The starting design is an antibody Fv set against large ribosomal subunit protein uL23 from Brevibacillus brevis. The complexes described here are modeled, and every binding outcome is a prediction drawn from them, with nothing measured.

The target sequence: MKSLHDVLKRPVITERTTDMMAEKKYVFEVPLKANKTEIKQAVEKVFGVKVEAVNTVRVPAKPKRYGKYSGYTSEWKKAIVKLTDDSKELAFYEGV

The starting design: VH: EVQLVQSGAEVKKPGESLKISCKGSGYSFTIYSIGWVRQMPGKGLEWMGMIRPKNSKTYYSEKFKVQVTISADKSISTAYLQWSSLKASDTAMYYCARANYKQMGTMDYWGQGTLVTVSS VL: DIVMTQTPLSLSVTPGQPASISCRSSQSLQLFKYIYSLHWYLQKPGQSPQLLIYEASNRFSGVPDRFSGSGSGTDFTLKISRVEAEDVGVYYCMQSRKSPETFGQGTKVEIK

Here is the predicted structure of the unmutated complex.
Amino acid sequence: MKSLHDVLKRPVITERTTDMMAEKKYVFEVPLKANKTEIKQAVEKVFGVKVEAVNTVRVPAKPKRYGKYSGYTSEWKKAIVKLTDDSKELAFYEGV
Amino acid sequence: EVQLVQSGAEVKKPGESLKISCKGSGYSFTIYSIGWVRQMPGKGLEWMGMIRPKNSKTYYSEKFKVQVTISADKSISTAYLQWSSLKASDTAMYYCARANYKQMGTMDYWGQGTLVTVSS
Amino acid sequence: DIVMTQTPLSLSVTPGQPASISCRSSQSLQLFKYIYSLHWYLQKPGQSPQLLIYEASNRFSGVPDRFSGSGSGTDFTLKISRVEAEDVGVYYCMQSRKSPETFGQGTKVEIK
Repeated sequence: MKSLHDVLKRPVITERTTDMMAEKKYVFEVPLKANKTEIKQAVEKVFGVKVEAVNTVRVPAKPKRYGKYSGYTSEWKKAIVKLTDDSKELAFYEGV
Repeated sequence: EVQLVQSGAEVKKPGESLKISCKGSGYSFTIYSIGWVRQMPGKGLEWMGMIRPKNSKTYYSEKFKVQVTISADKSISTAYLQWSSLKASDTAMYYCARANYKQMGTMDYWGQGTLVTVSS
Repeated sequence: DIVMTQTPLSLSVTPGQPASISCRSSQSLQLFKYIYSLHWYLQKPGQSPQLLIYEASNRFSGVPDRFSGSGSGTDFTLKISRVEAEDVGVYYCMQSRKSPETFGQGTKVEIK
């Protein structure tokens, strides 16, 4: 059995995603192979909330430069998770 | 350069009101929350609460929730900490700090502090 | 509330020697797989607190590399590889995992 933290790798925090929190929408990085059901269950169990919807987006690898060197960022998947209106806000974003 | 500049020291009597200020500059004021921290003489740091200036949403430590009011005026990039009736036990140094939303709300820049003295 | 307990509460160090400060939380501070909501601050004598380490192990901008943070779950450590005179002051850990944010009691670091 995988840890719930193996599904929720990190939050995606930008000015736009902090605005989405007002609508109880939260954005996370998840494993490429994670499905919506696994993501829903992980969010519900880790935060004690109910999830209304999950959408996922794969973010492709991008060219990247490091001074004289070049390479690629890793491909990753983000999950956009909408909580039910009666769910509490997630605590990790308080004051944002 | 990010700066938080607080209002000057205050000497007050018990029962008086007080409003101290924290003005932010060098960054987009509404994007970052402002937290307030109390330090009683010779004691450690206590988180009092914070405000998100964008929407005026406040969060309070239960200890301070009825003791103080936190507010902000985003048009002048200023947050406030306010007492309606000071007590001698409110004598302390009060800091404001900017909470960095990209770093889980760490307080990355701090004001210089406002010393509040309440005595008969 | 999450209780933060620091040990020791006071530390006298010979210049050039290492120092280590422990911080224990009453609950796990793990928020995500790689993120712990545990931060370290230094308050030098007569000054405002300043951020040293965020998210357990990341040095804030301008912080010398002699400072390092480590730990996971409920147990965290701040290390100073070689204490200098400018490092004197009170060190605080703080958690932001759950409101209200809470500080440890502080660890006073002095030069012998």

Numbering runs sequentially along each chain, following no antibody scheme. Binder residues carry the label VH or VL, and unlabeled residues belong to the target.

CDR-L1 lies along the target's N-terminal segment. VL F32 sits among L8, K9, R10, P11, F28, F47 and F92, with VL L31 beside it, while VL K33 pairs its backbone with that of K9 and forms a salt bridge with D6. The target's C-terminal residues, E94 to V96, meet VH S33, VH M50, VH R52, VH Y59 and VL S99. VH Y101 touches I13 and V96, and salt bridges join VH K54 to D19 and VH K57 to E89. Each variant is compared with the parent sequence, meaning the best design up to that point.

The first variant is VL Q30R/R97V. VL Q30 rests against H5, and VL R97, in CDR-L3, only grazes A91. If these changes are applied, predicted binding goes up sharply, and the variant becomes the parent sequence. VL R30 stays against H5, adding a hydrogen bond to it from the backbone and a salt bridge with D6, while VL V97 bonds backbone to backbone with F92. VH S33 also shifts its hydrogen bond from G95 to V96. Charge pairing and a closer approach of CDR-L3 may both help, but their shares cannot be separated.

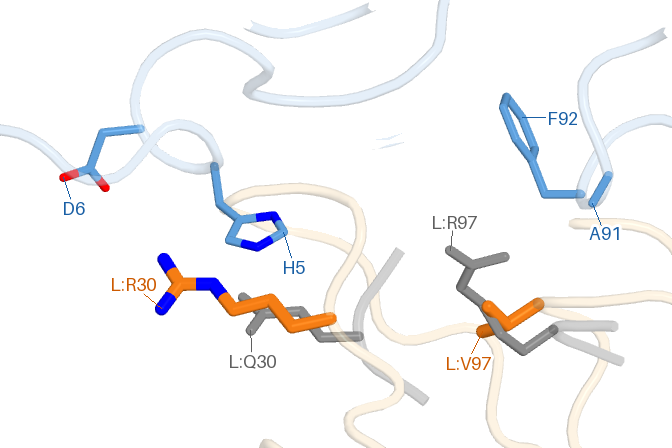
VL Q30R/R97V is shown with old side chains in gray, new ones in orange, and target residues H5, D6, A91 and F92 in blue. These views use one predicted model apiece and draw its polar contacts as dashes; the discussion ignores those that don't recur across predictions.

VH I31F/VL S99I replaces an isoleucine lying against E15 and a serine hydrogen-bonded to E94. For this variant, we'd expect weaker binding than the parent sequence's. VH F31 still meets E15, but VL I99 leaves E94 for V96, and VH S33 and VH R52 lose polar contacts with the C-terminal region. Removing the hydroxyl that partners a carboxylate is a plausible cost, though the phenylalanine may contribute.

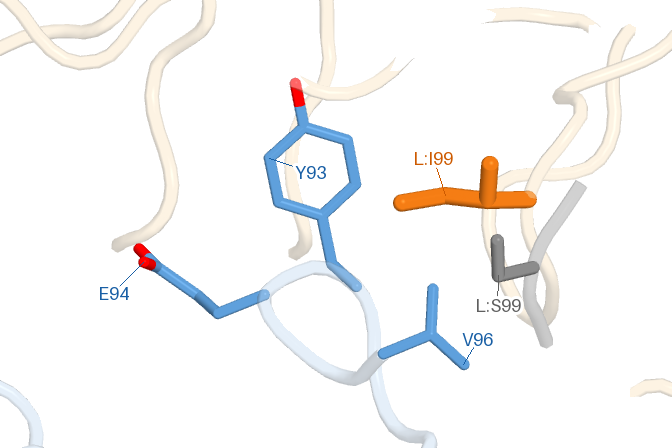
VL S99I is shown with target residues Y93, E94 and V96.

VL F32G removes the ring seated among L8, P11, F28, F47 and F92. All told, the variant is predicted to bind far more weakly, and the model cannot place it reliably on the target. Glycine presumably leaves this hydrophobic pocket empty and loosens the loop as well.

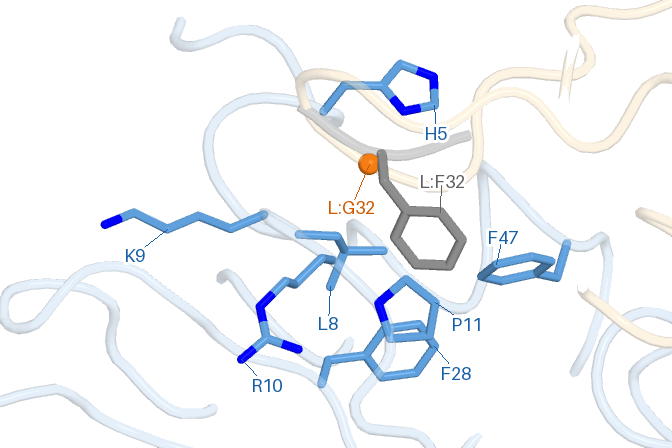
VL F32G appears among target residues including L8, P11, F28 and F47.

VH Y101L/M104L alters CDR-H3, where the tyrosine covers I13, T14, E15, T18 and V96 and the methionine reaches P11 and F92. With both leucines in place, computed binding goes down. VH L101 gains Y93 but gives up T14 and E15, and VH L104 retains only F92. Leucine probably matches neither the ring's breadth nor methionine's reach, although either change could account for the decline.

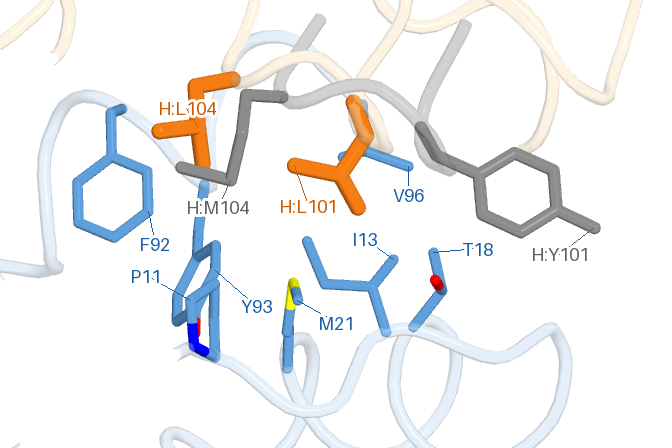
VH Y101L/M104L is drawn with target residues P11, I13, T18, M21, F92, Y93 and V96.

VL Y34P changes a CDR-L1 residue that leans on K9 and shares a backbone hydrogen bond with it. We'd expect this variant to bind much more weakly than the parent sequence. No dependable binding geometry emerges. Proline lacks an amide hydrogen and restricts the backbone, so it likely disrupts the pairing with the target's strand.

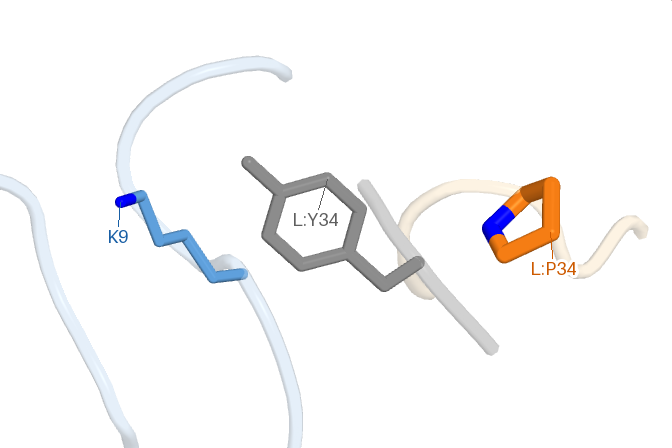
VL Y34P is shown beside target residue K9.

VL Y34D puts a carboxylate in place of the same tyrosine next to K9. On balance, its modeled binding is about the same, and the parent sequence is retained. VL D34 preserves both the backbone bond and the contact with K9, despite lying near the like charge of E29. The ring appears dispensable provided that the backbone stays paired.

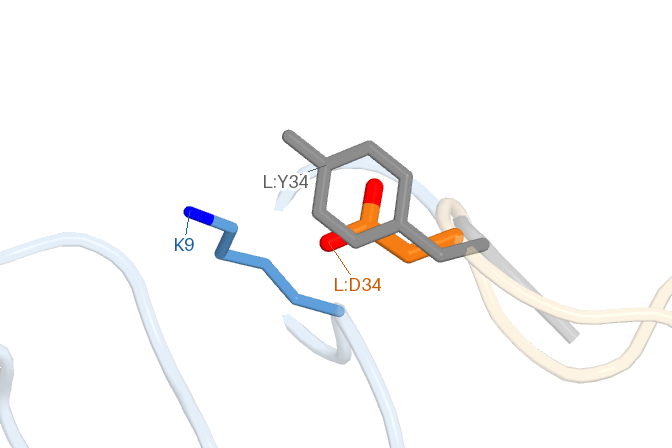
VL Y34D is shown beside target residue K9.

VL L31I moves the branch point of a side chain that touches F47 and F92. If this change is made, predicted binding stays roughly flat, and leucine is kept. VL I31 holds F47 and gains a hydrogen bond from its backbone to H5, but loses F92, as does the backbone of VL V97. The gains and losses may simply cancel.

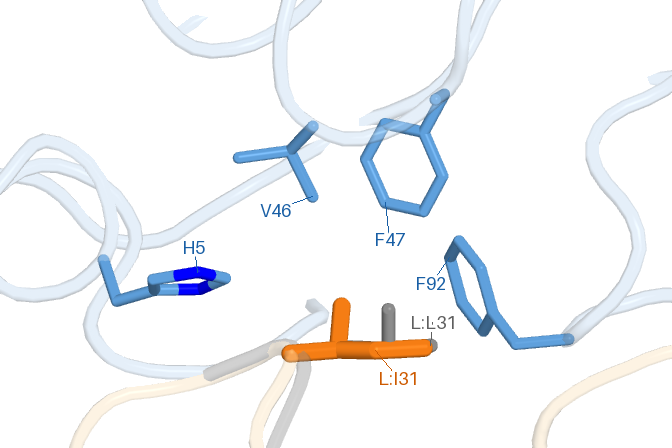
VL L31I appears with target residues H5, V46, F47 and F92.

VH K57Y replaces a CDR-H2 lysine that, in the parent sequence, only brushes E89. Here we'd expect far weaker binding. VH Y57 settles against E89, while VH Y59 loses its hydrogen bond and contact with that glutamate and VH M50 loses G95. The ring may displace its neighbor while removing a positive charge from an acidic region, though the lysine's faint contact gives little warning of so large an effect.

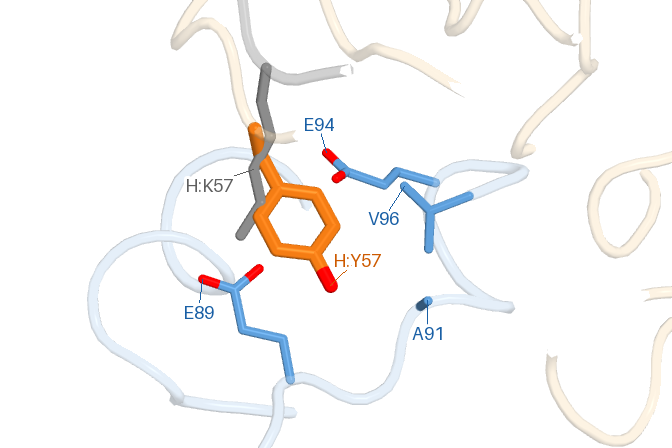
VH K57Y is drawn with target residues E89, A91, E94 and V96.

VL Y34N exchanges the tyrosine paired with K9 for a small, neutral amide. Overall, the variant binds more weakly in the model. VL N34 loses the backbone bond and scarcely reaches K9, and the bond between VL V97 and F92 also disappears. Since the similarly sized aspartate is tolerated, size alone is an unlikely cause; aspartate's attraction to K9 may hold the loop where asparagine cannot.

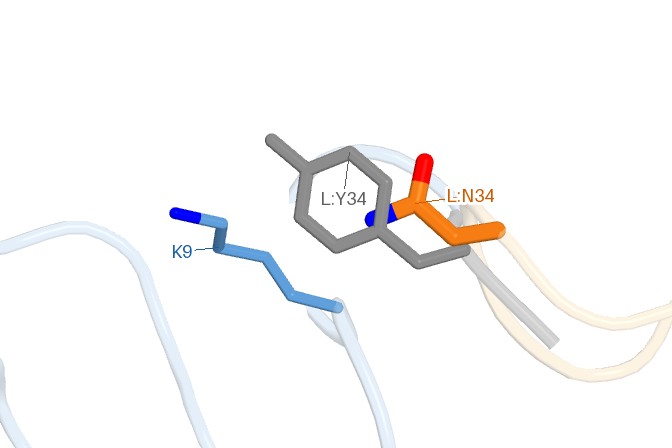
VL Y34N is shown beside target residue K9.

VL F32Q substitutes a polar amide for the ring that contacts F28, F47 and F92. With this change, expected binding falls steeply, and the complex has no well-defined arrangement. Glutamine has length but no aromatic face, and burying its amide among nonpolar groups is probably costly.

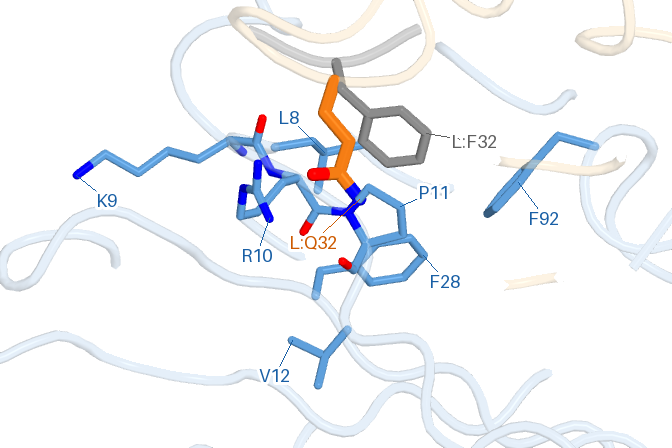
VL F32Q is laid onto the parent sequence's pose, with target residues including L8, P11, V12, F28 and F92.

VL F32D brings a negative charge to the same phenylalanine site, which also borders K9 and R10. For this variant, we'd expect binding far below the parent sequence's. Again its placement is uncertain. The basic neighbors apparently cannot repay the cost of losing the ring and stripping water from a carboxylate.

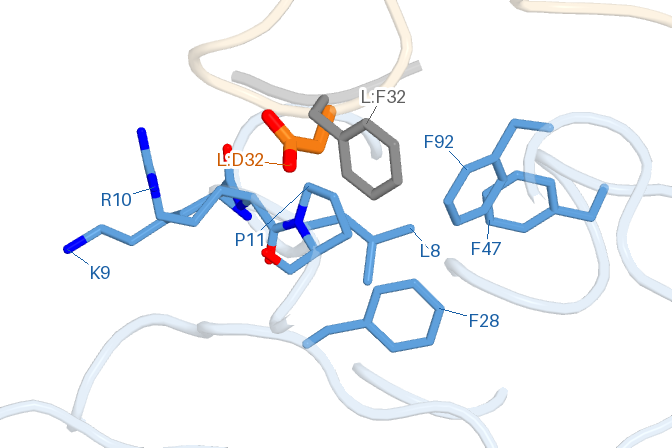
VL F32D is laid onto the parent sequence's pose, with target residues L8 to P11, F28, F47 and F92.

VL E101R reverses the charge of a CDR-L3 residue in marginal contact with G95. All told, the variant is predicted to bind more strongly, and it becomes the parent sequence. VL R101 hydrogen-bonds to the backbones of A91, F92 and E94. VH M104 gains I13 and VL L31 gains V46, although VL V97 loses its bond to F92 and VH R52 its salt bridge with E89. Carbonyls at the end of a helix are good acceptors for a guanidinium group, which likely explains why arginine suits this spot better than glutamate.

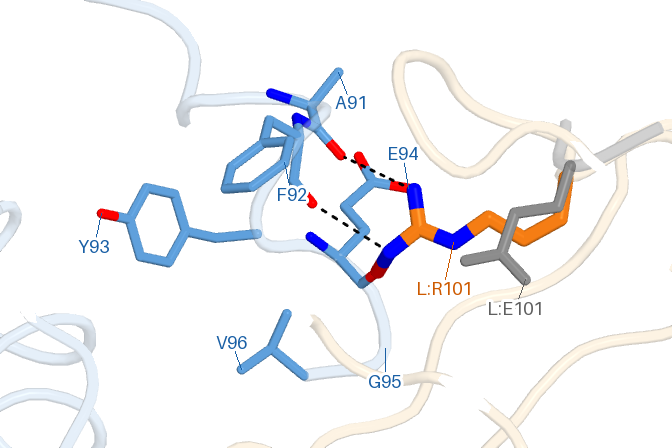
VL E101R appears with target residues A91 through V96.

VL F32Y adds a hydroxyl to the ring enclosed by L8, P11 and the target's phenylalanines. If it is applied, computed binding goes down. VL Y32 remains in the pocket but loses K9 and F92, and VL L31 also parts from F92. New salt bridges, from VH R52 to D19 and from VL R30 to D6, do not appear to compensate. The pocket seems to accommodate a ring while having little room for a polar tip.

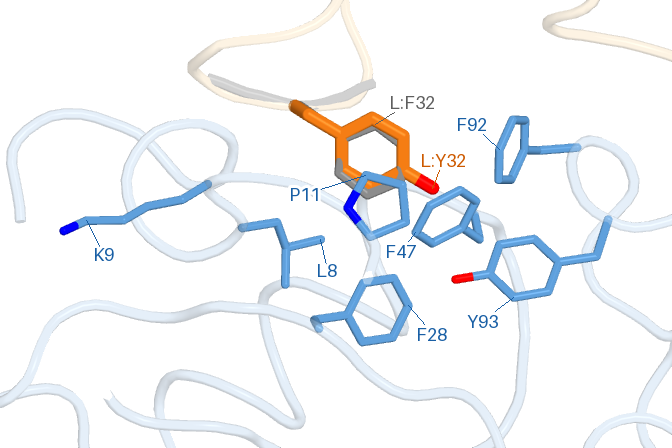
VL F32Y is drawn among target residues including P11, F28, F47, F92 and Y93.

VL L31M replaces the leucine that now touches V46, F47 and F92. We'd expect weaker binding than the parent sequence's. VL M31 keeps both phenylalanines but loses V46, and farther away VH K54 loses a salt bridge with E15 and VH M104 its contact with I13. A compact, branched side chain may fit this patch better than a flexible one, consistent with the tolerance of isoleucine.

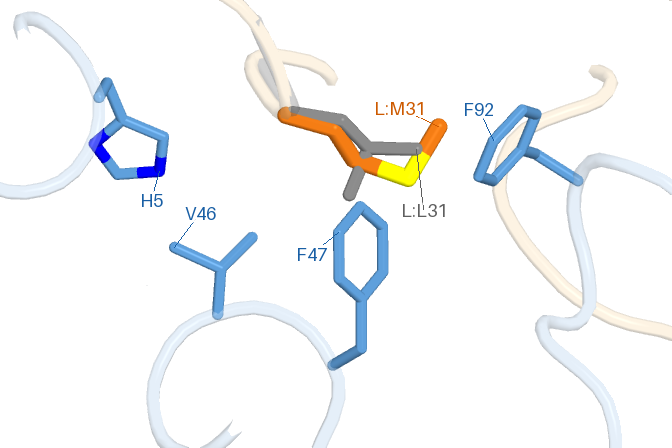
VL L31M appears with target residues H5, V46, F47 and F92.

VH Y101L/VL V97L changes the tyrosine spanning I13 to E15, T18 and V96, together with a valine that skims A91 and F92. Taken together, the changes weaken predicted binding greatly. VH L101 trades T14, E15 and T18 for M21 and Y93, VL L97 remains peripheral, and VL Y34 loses its backbone bond to K9. Both variants containing VH Y101L lose ground, which suggests that the tyrosine matters, but neither tests it alone.

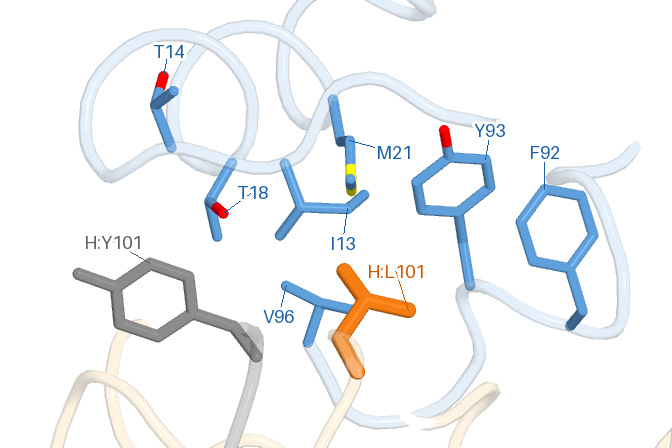
VH Y101L is shown with target residues including I13, T14, T18, M21, Y93 and V96.

VL S37L enlarges a CDR-L1 serine that hardly reaches F92. With leucine here, predicted binding goes up, and the change is carried into the parent sequence. VL L37 lies against F92, and VL K33 gains packing with D6, while VL F32 gives up K9. The larger nonpolar side chain probably fills space beside the target's ring and extends the hydrophobic cluster.

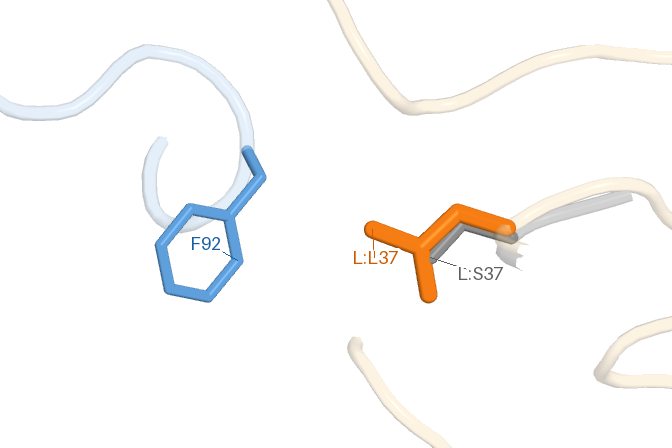
VL S37L is shown beside target residue F92.

VH S33N/G105D changes a serine hydrogen-bonded to the backbone of V96 and a glycine at the fringe of G95 and V96. For this variant, we'd expect much weaker binding than the parent sequence's. VH N33 makes no consistent contact, and VH D105 presses against V96. VH M50, VH Y101 and VL S99 all lose interactions with the target's tail. Crowding, repulsion from the terminal carboxylate and the missing serine bond are all plausible causes, and they cannot be told apart here.

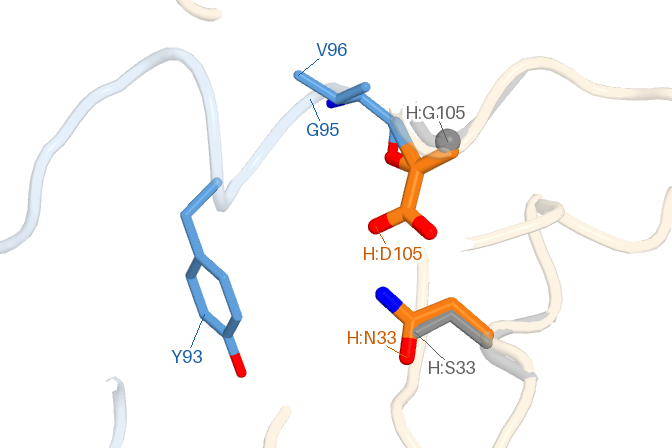
VH S33N/G105D is drawn with target residues Y93, G95 and V96.

The best design of the series is VL Q30R/S37L/R97V/E101R, with VH unchanged. It is predicted to bind far more strongly than the starting design, and its interface is modeled with confidence.

Its sequence: VH: EVQLVQSGAEVKKPGESLKISCKGSGYSFTIYSIGWVRQMPGKGLEWMGMIRPKNSKTYYSEKFKVQVTISADKSISTAYLQWSSLKASDTAMYYCARANYKQMGTMDYWGQGTLVTVSS VL: DIVMTQTPLSLSVTPGQPASISCRSSQSLRLFKYIYLLHWYLQKPGQSPQLLIYEASNRFSGVPDRFSGSGSGTDFTLKISRVEAEDVGVYYCMQSVKSPRTFGQGTKVEIK

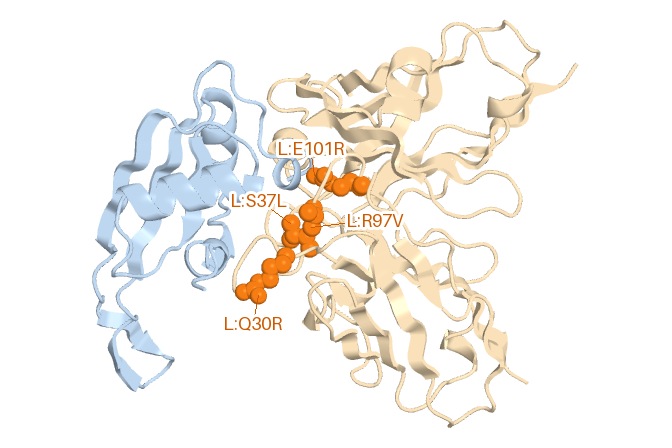
The whole final complex is shown with the target in pale blue, the binder in pale orange, and side chains that differ from the start as orange spheres.

Against this target, the predictions favor a hydrophobic anchor in CDR-L1: phenylalanine at VL 32 in the pocket lined by P11, F28, F47 and F92, leucine or isoleucine at VL 31, and leucine at VL 37 against F92. Beside it they favor backbone pairing of VL 33 and VL 34 with K9 and, as a jointly tested pair, arginine at VL 30 near D6 with valine at VL 97. The acidic C-terminal region is best met by hydrogen-bond donors and positive charge, notably arginine at VL 101 and lysine at VH 57. Combined changes support, less directly, keeping serines at VH 33 and VL 99, glycine at VH 105, tyrosine at VH 101 and methionine at VH 104. The predictions disfavor emptying the VL 32 pocket or adding polarity to it, proline or asparagine at VL 34, methionine at VL 31, tyrosine at VH 57, and probably crowding or added negative charge around the target's last residues.